Designing a minibinder for a dodecin domain-containing protein

The starting design is an 84-residue minibinder, built from a short strand and several helices, that sits along an exposed strand edge of a dodecin domain-containing protein from Desulfocurvibacter africanus.

Target: MAVVKTIEIIAQSEKGFEDAVRTAVSEVAKSVRNIVSVWIKEFEAKVENNQVTVFRVTTKISFMVEK

Starting design: SSSFSLSGTPAELFIRLRSLYRAGNRREAYRLLRAMMGEPDASDEQLEKAIRRIIRRGNEASSPAQLGADLIEILAEAKRAARQ

Co-folded model of the target and the binder:
Amino acid sequence: MAVVKTIEIIAQSEKGFEDAVRTAVSEVAKSVRNIVSVWIKEFEAKVENNQVTVFRVTTKISFMVEK
Amino acid sequence: SSSFSLSGTPAELFIRLRSLYRAGNRREAYRLLRAMMGEPDASDEQLEKAIRRIIRRGNEASSPAQLGADLIEILAEAKRAARQ
Repeated sequence: MAVVKTIEIIAQSEKGFEDAVRTAVSEVAKSVRNIVSVWIKEFEAKVENNQVTVFRVTTKISFMVEK
Repeated sequence: SSSFSLSGTPAELFIRLRSLYRAGNRREAYRLLRAMMGEPDASDEQLEKAIRRIIRRGNEASSPAQLGADLIEILAEAKRAARQ
């Protein structure tokens, strides 16, 4: 790897933290090539009436820079 | 108030879960894990299995990134098992 860039992406899901991470990667992949990793900075779950309603992740997505 | 958030870095959530579990406060440890999984009806057996995996992997993790990845993997597996 020569150079890797990292961007911070916040994603949400009603299904779970894994789905939120997959959504973040999928959306970034629409405009960025060569994603090599995702790093989880923070988890958040919003709870209403003793039930989780939203799973939120703050991610850092890394991709290789092409020359 | 009927709403609030559970939040933290992977390390903060791991430490909180491990601390509750090691103190013998299994009820609170299980409650926290159910929230993290989004499975309010997960059985104690499933939660115990997942907590033990989280603690072992978290104690072995070499970085915050590895811990985050391990938590995501373990939570997803536990959630799938709970739905069966």

The binder's F4, L6 and G8 form backbone hydrogen bonds with the target's V47, A45 and F43, pairing strand with strand. Binder residues P10, L13, L71 and I72 gather around the target's F43, and I72 also reaches F17, E18 and I40. Farther along that binder helix, K79 hydrogen-bonds to the backbone of the target's K15, and R80 forms a salt bridge with E18. All structures here, and all verdicts on whether an edit helps, come from computation rather than measurement.

Trial 1 applies F4Y+S7R to the starting design, and predicted binding is much stronger. Both edits lie in the binder's strand. Y4 keeps the phenylalanine's contacts with the target's V47. R7 reaches the target's E42 as well as E44, and the binder's S5 gains a hydrogen bond to E44. A positive side chain beside two glutamates plausibly helps, though neither edit is tested alone. This design becomes the baseline.

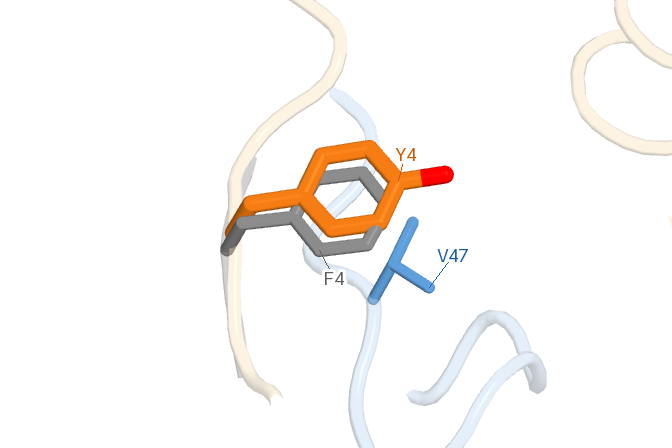
F4Y beside the target's V47, with the old side chain in gray, the new one in orange and target residues in blue. Here and below, any dashes link polar atoms that lie close in one sampled model; only those that persist from model to model count as bonds in the text.

In trial 2, Y4V+L6W ranks far worse. Backbone pairing survives at both positions, but V4 loses the side-chain contact with the target's V47, and the binder's S5 loses its bond to E44. W6 adds contact with the target's F17 and A45, yet its bulk may crowd the paired strands. The baseline stays.

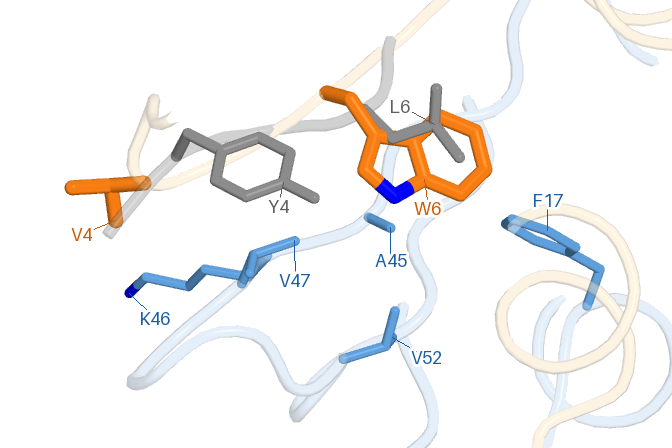
L6W and Y4V with the target's F17, A45, K46, V47 and V52.

Trial 3 tries M37F+G38R, and predicted affinity falls sharply. The original residues, at the end of the binder's second helix and in the following loop, only graze the target's F55. The variant cannot be placed reliably, so contacts offer no explanation, though the turn may need glycine's flexibility. Both edits are dropped.

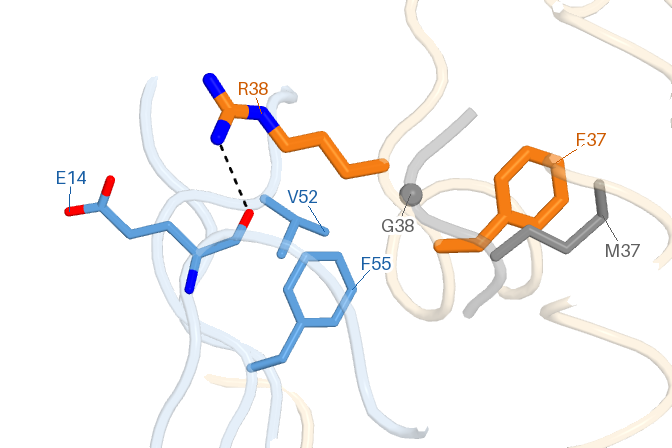
G38R and M37F with the target's E14, V52 and F55.

R7Y+K79P, in trial 4, is predicted to be strongly deleterious. In the baseline, R7 lies against the target's E42 and E44, and K79 bonds to the backbone of K15. The new complex is too uncertain to read, but both positive charges are gone and proline tends to disrupt a helix. Neither edit is kept.

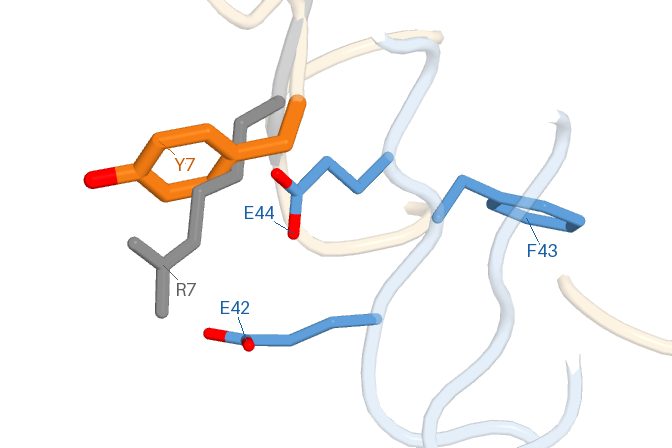
R7Y with the target's E42, F43 and E44.

With L6A+M37N in trial 5, predicted binding is much weaker. L6 pairs with the target's A45, while M37 just brushes F55. No dependable binding arrangement emerges. Both edits give up hydrophobic bulk, which may loosen the binder's own core. The baseline holds.

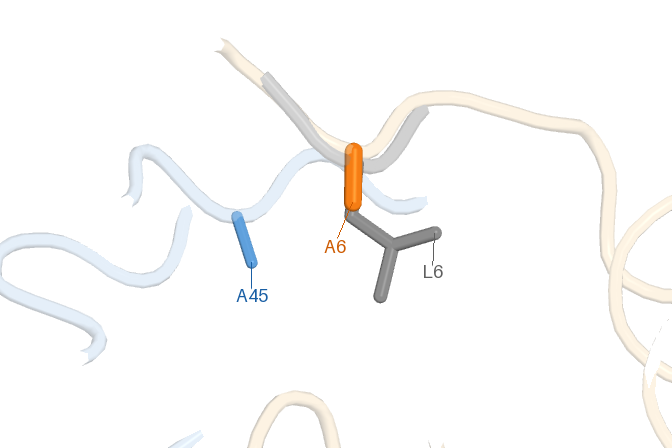
L6A beside the target's A45.

Trial 6 introduces L13R+M36G, which ranks far below the baseline and is discarded. L13, in the binder's first helix, rests against the target's F43, and M36 lightly touches F17 and F55. The variant's placement is uncertain. Arginine would bring charge into a nonpolar patch and glycine could weaken the second helix, so either may be responsible.

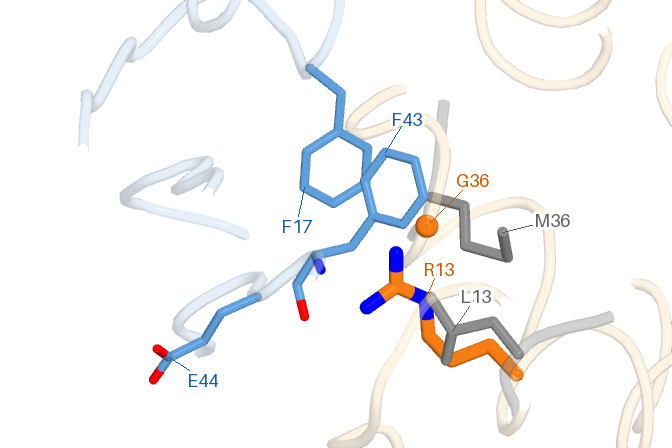
L13R and M36G laid onto the earlier design's pose, with the target's F17, F43 and E44.

For Y4L+S5N in trial 7, predicted affinity falls. L4 hardly meets the target's V47, and its backbone bond there disappears. N5 has no lasting target contact where serine bonded to E44, and the binder's S2 loses its backbone bond to N49. This end of the strand appears to be peeling away. The baseline is unchanged.

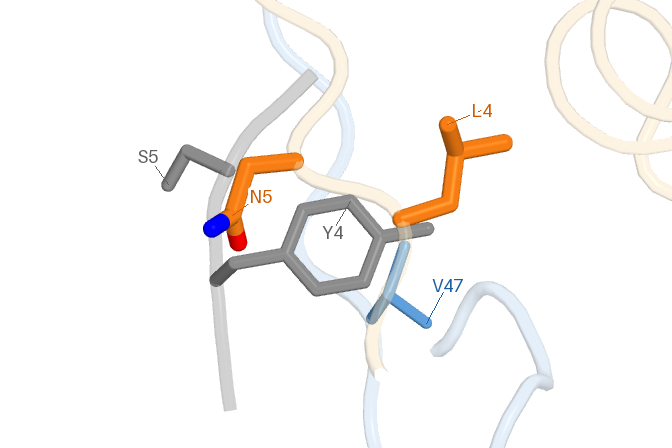
Y4L and S5N near the target's V47, with the old binder laid onto the new pose.

Trial 8 makes S2N+I72L, and predicted binding is stronger. N2, in the binder's opening loop, keeps the backbone pairing with the target's N49. Compared with the baseline's isoleucine, L72 retains the target's F17 and E18, gives up F43 and picks up V21 and I40. Leucine may fit this largely hydrophobic patch better and generally suits helices, but its share of the gain is unknown. Both edits enter the baseline.

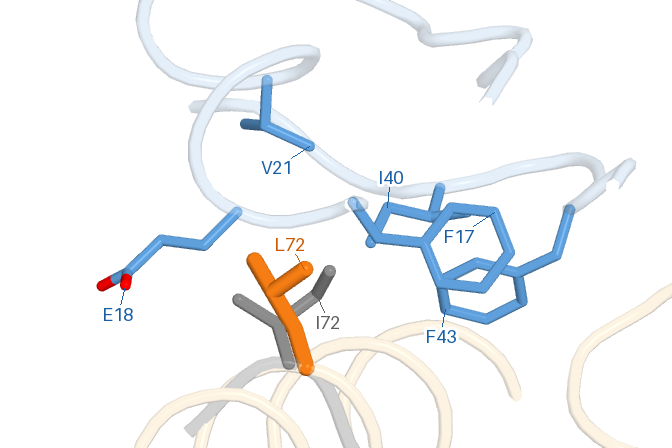
I72L with the target's F17, E18, V21, I40 and F43.

In trial 9, T9W is predicted to be highly deleterious. T9, in the loop after the binder's strand, makes only glancing contact with the target's K41 and E42. The variant has no trustworthy pose to explain the loss. Threonine often caps the start of a helix, a job tryptophan does poorly, so the damage may be within the binder. T9 stays.

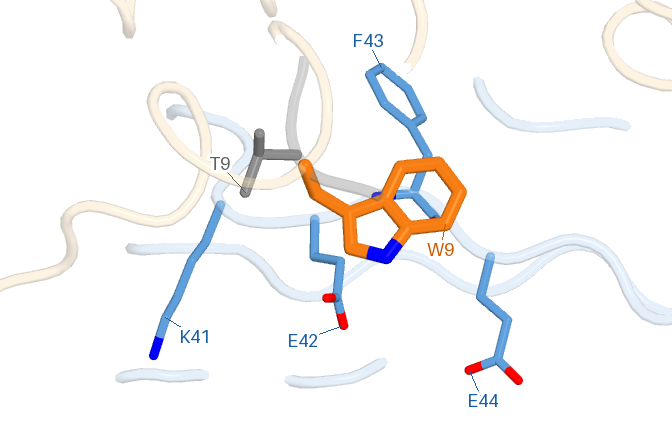
T9W laid onto the earlier design's pose, with the target's K41, E42, F43 and E44.

Predicted affinity drops steeply with Y4L+L72E in trial 10. The edits replace the ring against the target's V47 and the leucine against F17, E18, V21 and I40. The resulting complex is poorly defined, but glutamate would probably be unwelcome among nonpolar groups and next to the negative E18. Y4L also featured in an earlier loss, so the blame may be shared. Neither is carried forward.

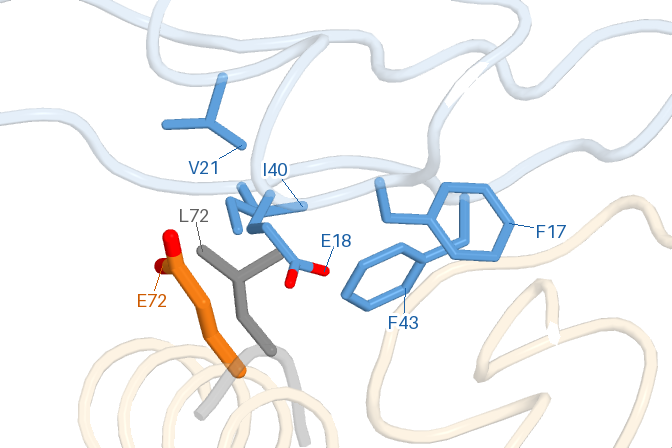
L72E with the target's F17, E18, V21, I40 and F43.

Trial 11 tests P10G, and it ranks much worse. The proline ring at the start of the binder's first helix sits against the target's F43, whereas glycine scarcely reaches it. Lost nonpolar contact and a floppier backbone are both likely costs. The baseline keeps P10.

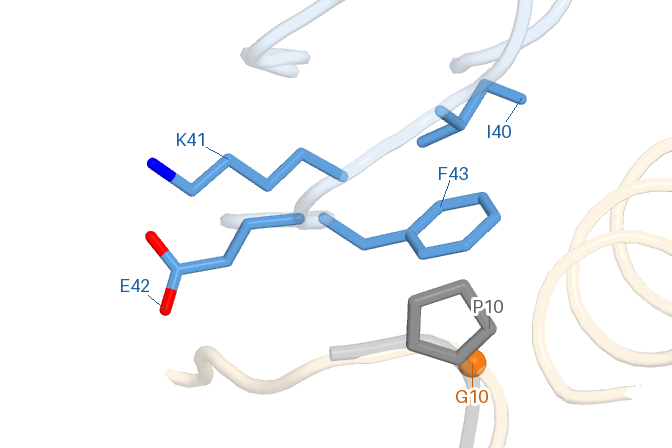
P10G with the target's I40, K41, E42 and F43.

With L6V in trial 12, predicted affinity rises. The backbone bond to the target's A45 is the same before and after, so the contacts do not explain the gain. Valine favors strands and may steady this one, with more hydrophobic bulk than alanine and far less than tryptophan. V6 joins the baseline.

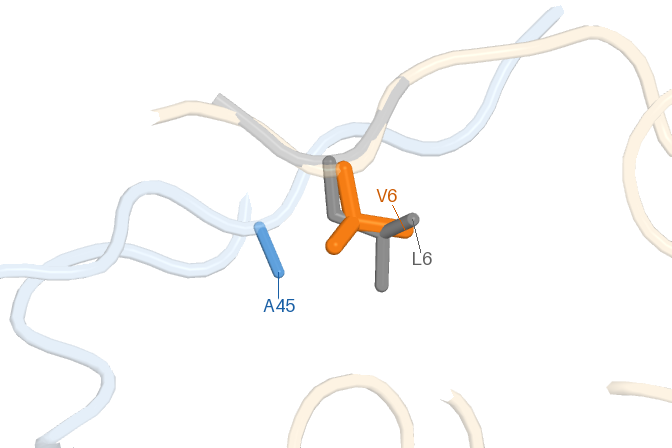
L6V beside the target's A45.

Trial 13, S5T+A76S, is predicted to be neutral. T5 still touches the target's E44 but loses the hydrogen bond, while the binder's R7 gains a salt bridge to that glutamate, perhaps compensating. In the binder's fourth helix, S76 meets the target's E18 as alanine did. The baseline is retained.

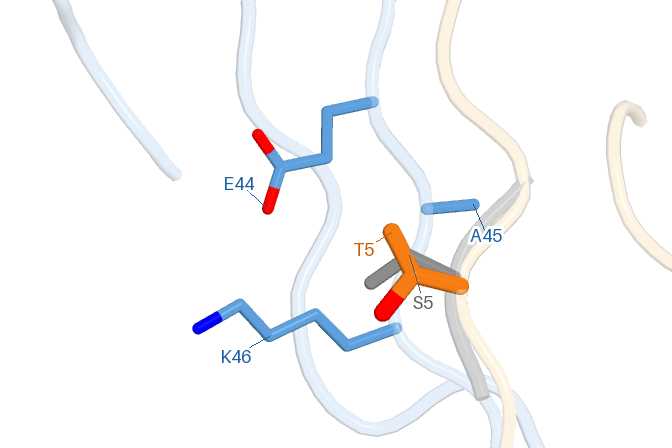
S5T with the target's E44, A45 and K46.

P40L+A65Q ranks about level with the baseline in trial 14. The binder's loop residue P40 only skims the target's N50 and Q51, while L40 lies against both and V52. Q65, like the alanine before it, contacts the target's W39. The extra contact at the rim brings no evident net gain, and the edits are left out.

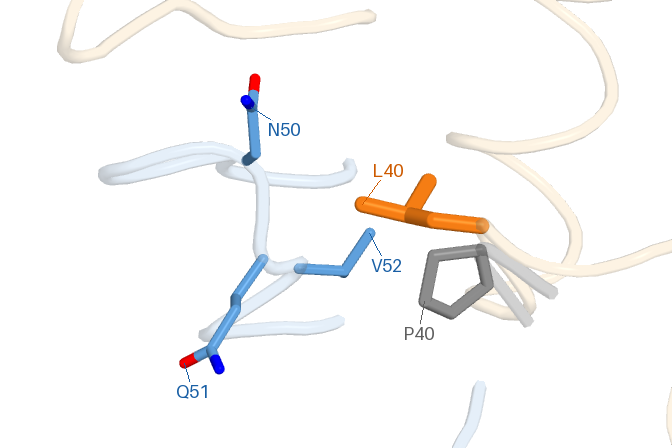
P40L with the target's N50, Q51 and V52.

In trial 15, M37A+G68L makes predicted binding far weaker. M37 is at the fringe of the target's F55, and G68, in the binder's fourth helix, sits just within reach of I40 and F43. The variant finds no convincing position. Leucine may not fit where glycine lets the helix approach, though losing methionine could also matter. Both edits are set aside.

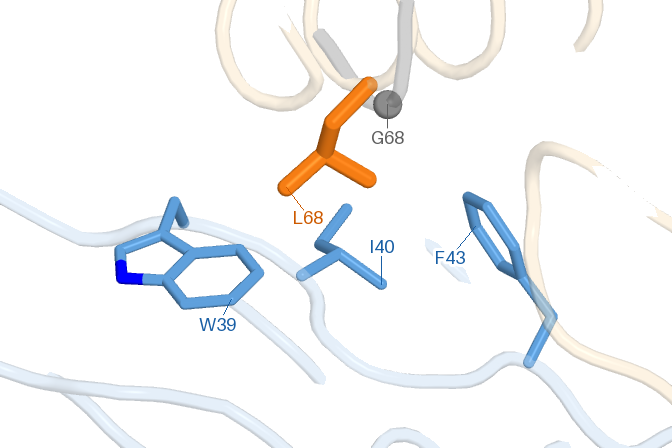
G68L laid onto the earlier design's pose, with the target's W39, I40 and F43.

Trial 16 brings S5Y+T9D, and predicted affinity falls a long way. Y5 lies against the target's E44 and K46 but lacks serine's hydrogen bond. D9 stays in faint contact with K41 and E42. Since T5 lost the same bond in a neutral trial, tyrosine's bulk or aspartate's charge near E42 may matter more. The baseline stands.

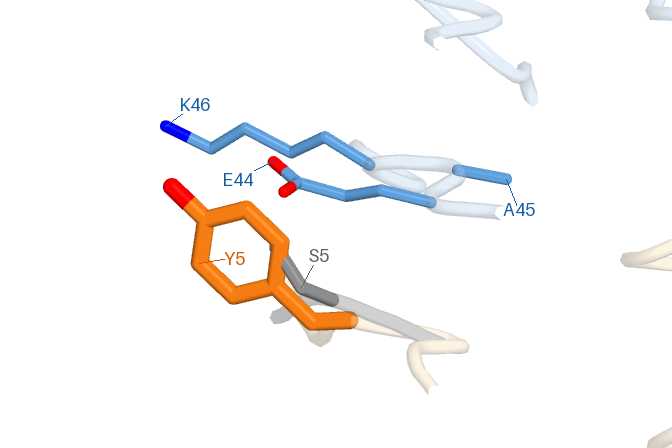
S5Y with the target's E44, A45 and K46.

The best design overall comes from trial 12 and carries S2N+F4Y+L6V+S7R+I72L. It ranks far better than the start, and its interface is predicted with confidence.

Final design: SNSYSVRGTPAELFIRLRSLYRAGNRREAYRLLRAMMGEPDASDEQLEKAIRRIIRRGNEASSPAQLGADLLEILAEAKRAARQ

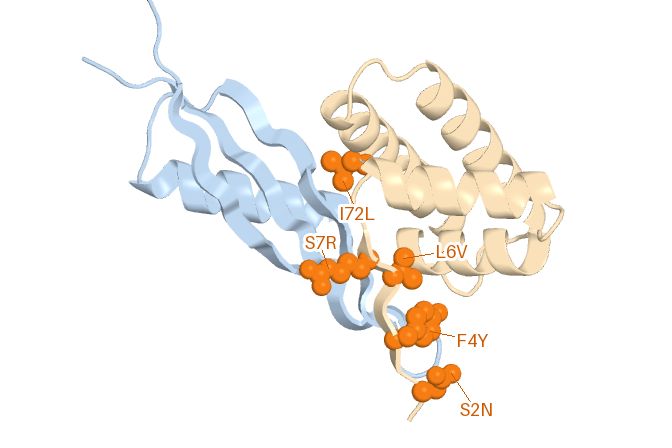
The whole final complex, with the target in pale blue, the binder in pale orange and side chains that differ from the start as orange spheres.

Against this target, the predictions favor a binder whose positions 2, 4, 6 and 8 pair through the backbone with the target's N49, V47, A45 and F43. The preferred strand has an aromatic ring at 4 against V47, a small polar residue at 5, valine at 6, and arginine at 7, which in the final model forms a salt bridge with the target's E42.

Beside the strand, the predictions favor nonpolar cover: binder P10, L13 and L71 around the target's F43, L72 against F17, V21 and I40, and L75 against F17. Binder K79 and R80 add polar links to the target's K15 backbone and E18. The clearest single-edit warnings are against glycine at 10 and tryptophan at 9. Paired edits suggest, less firmly, avoiding charge at 13 or 72, bulk at 5, 6 or 68, proline at 79, and changes to binder residues 36 to 38, however little they touch the target.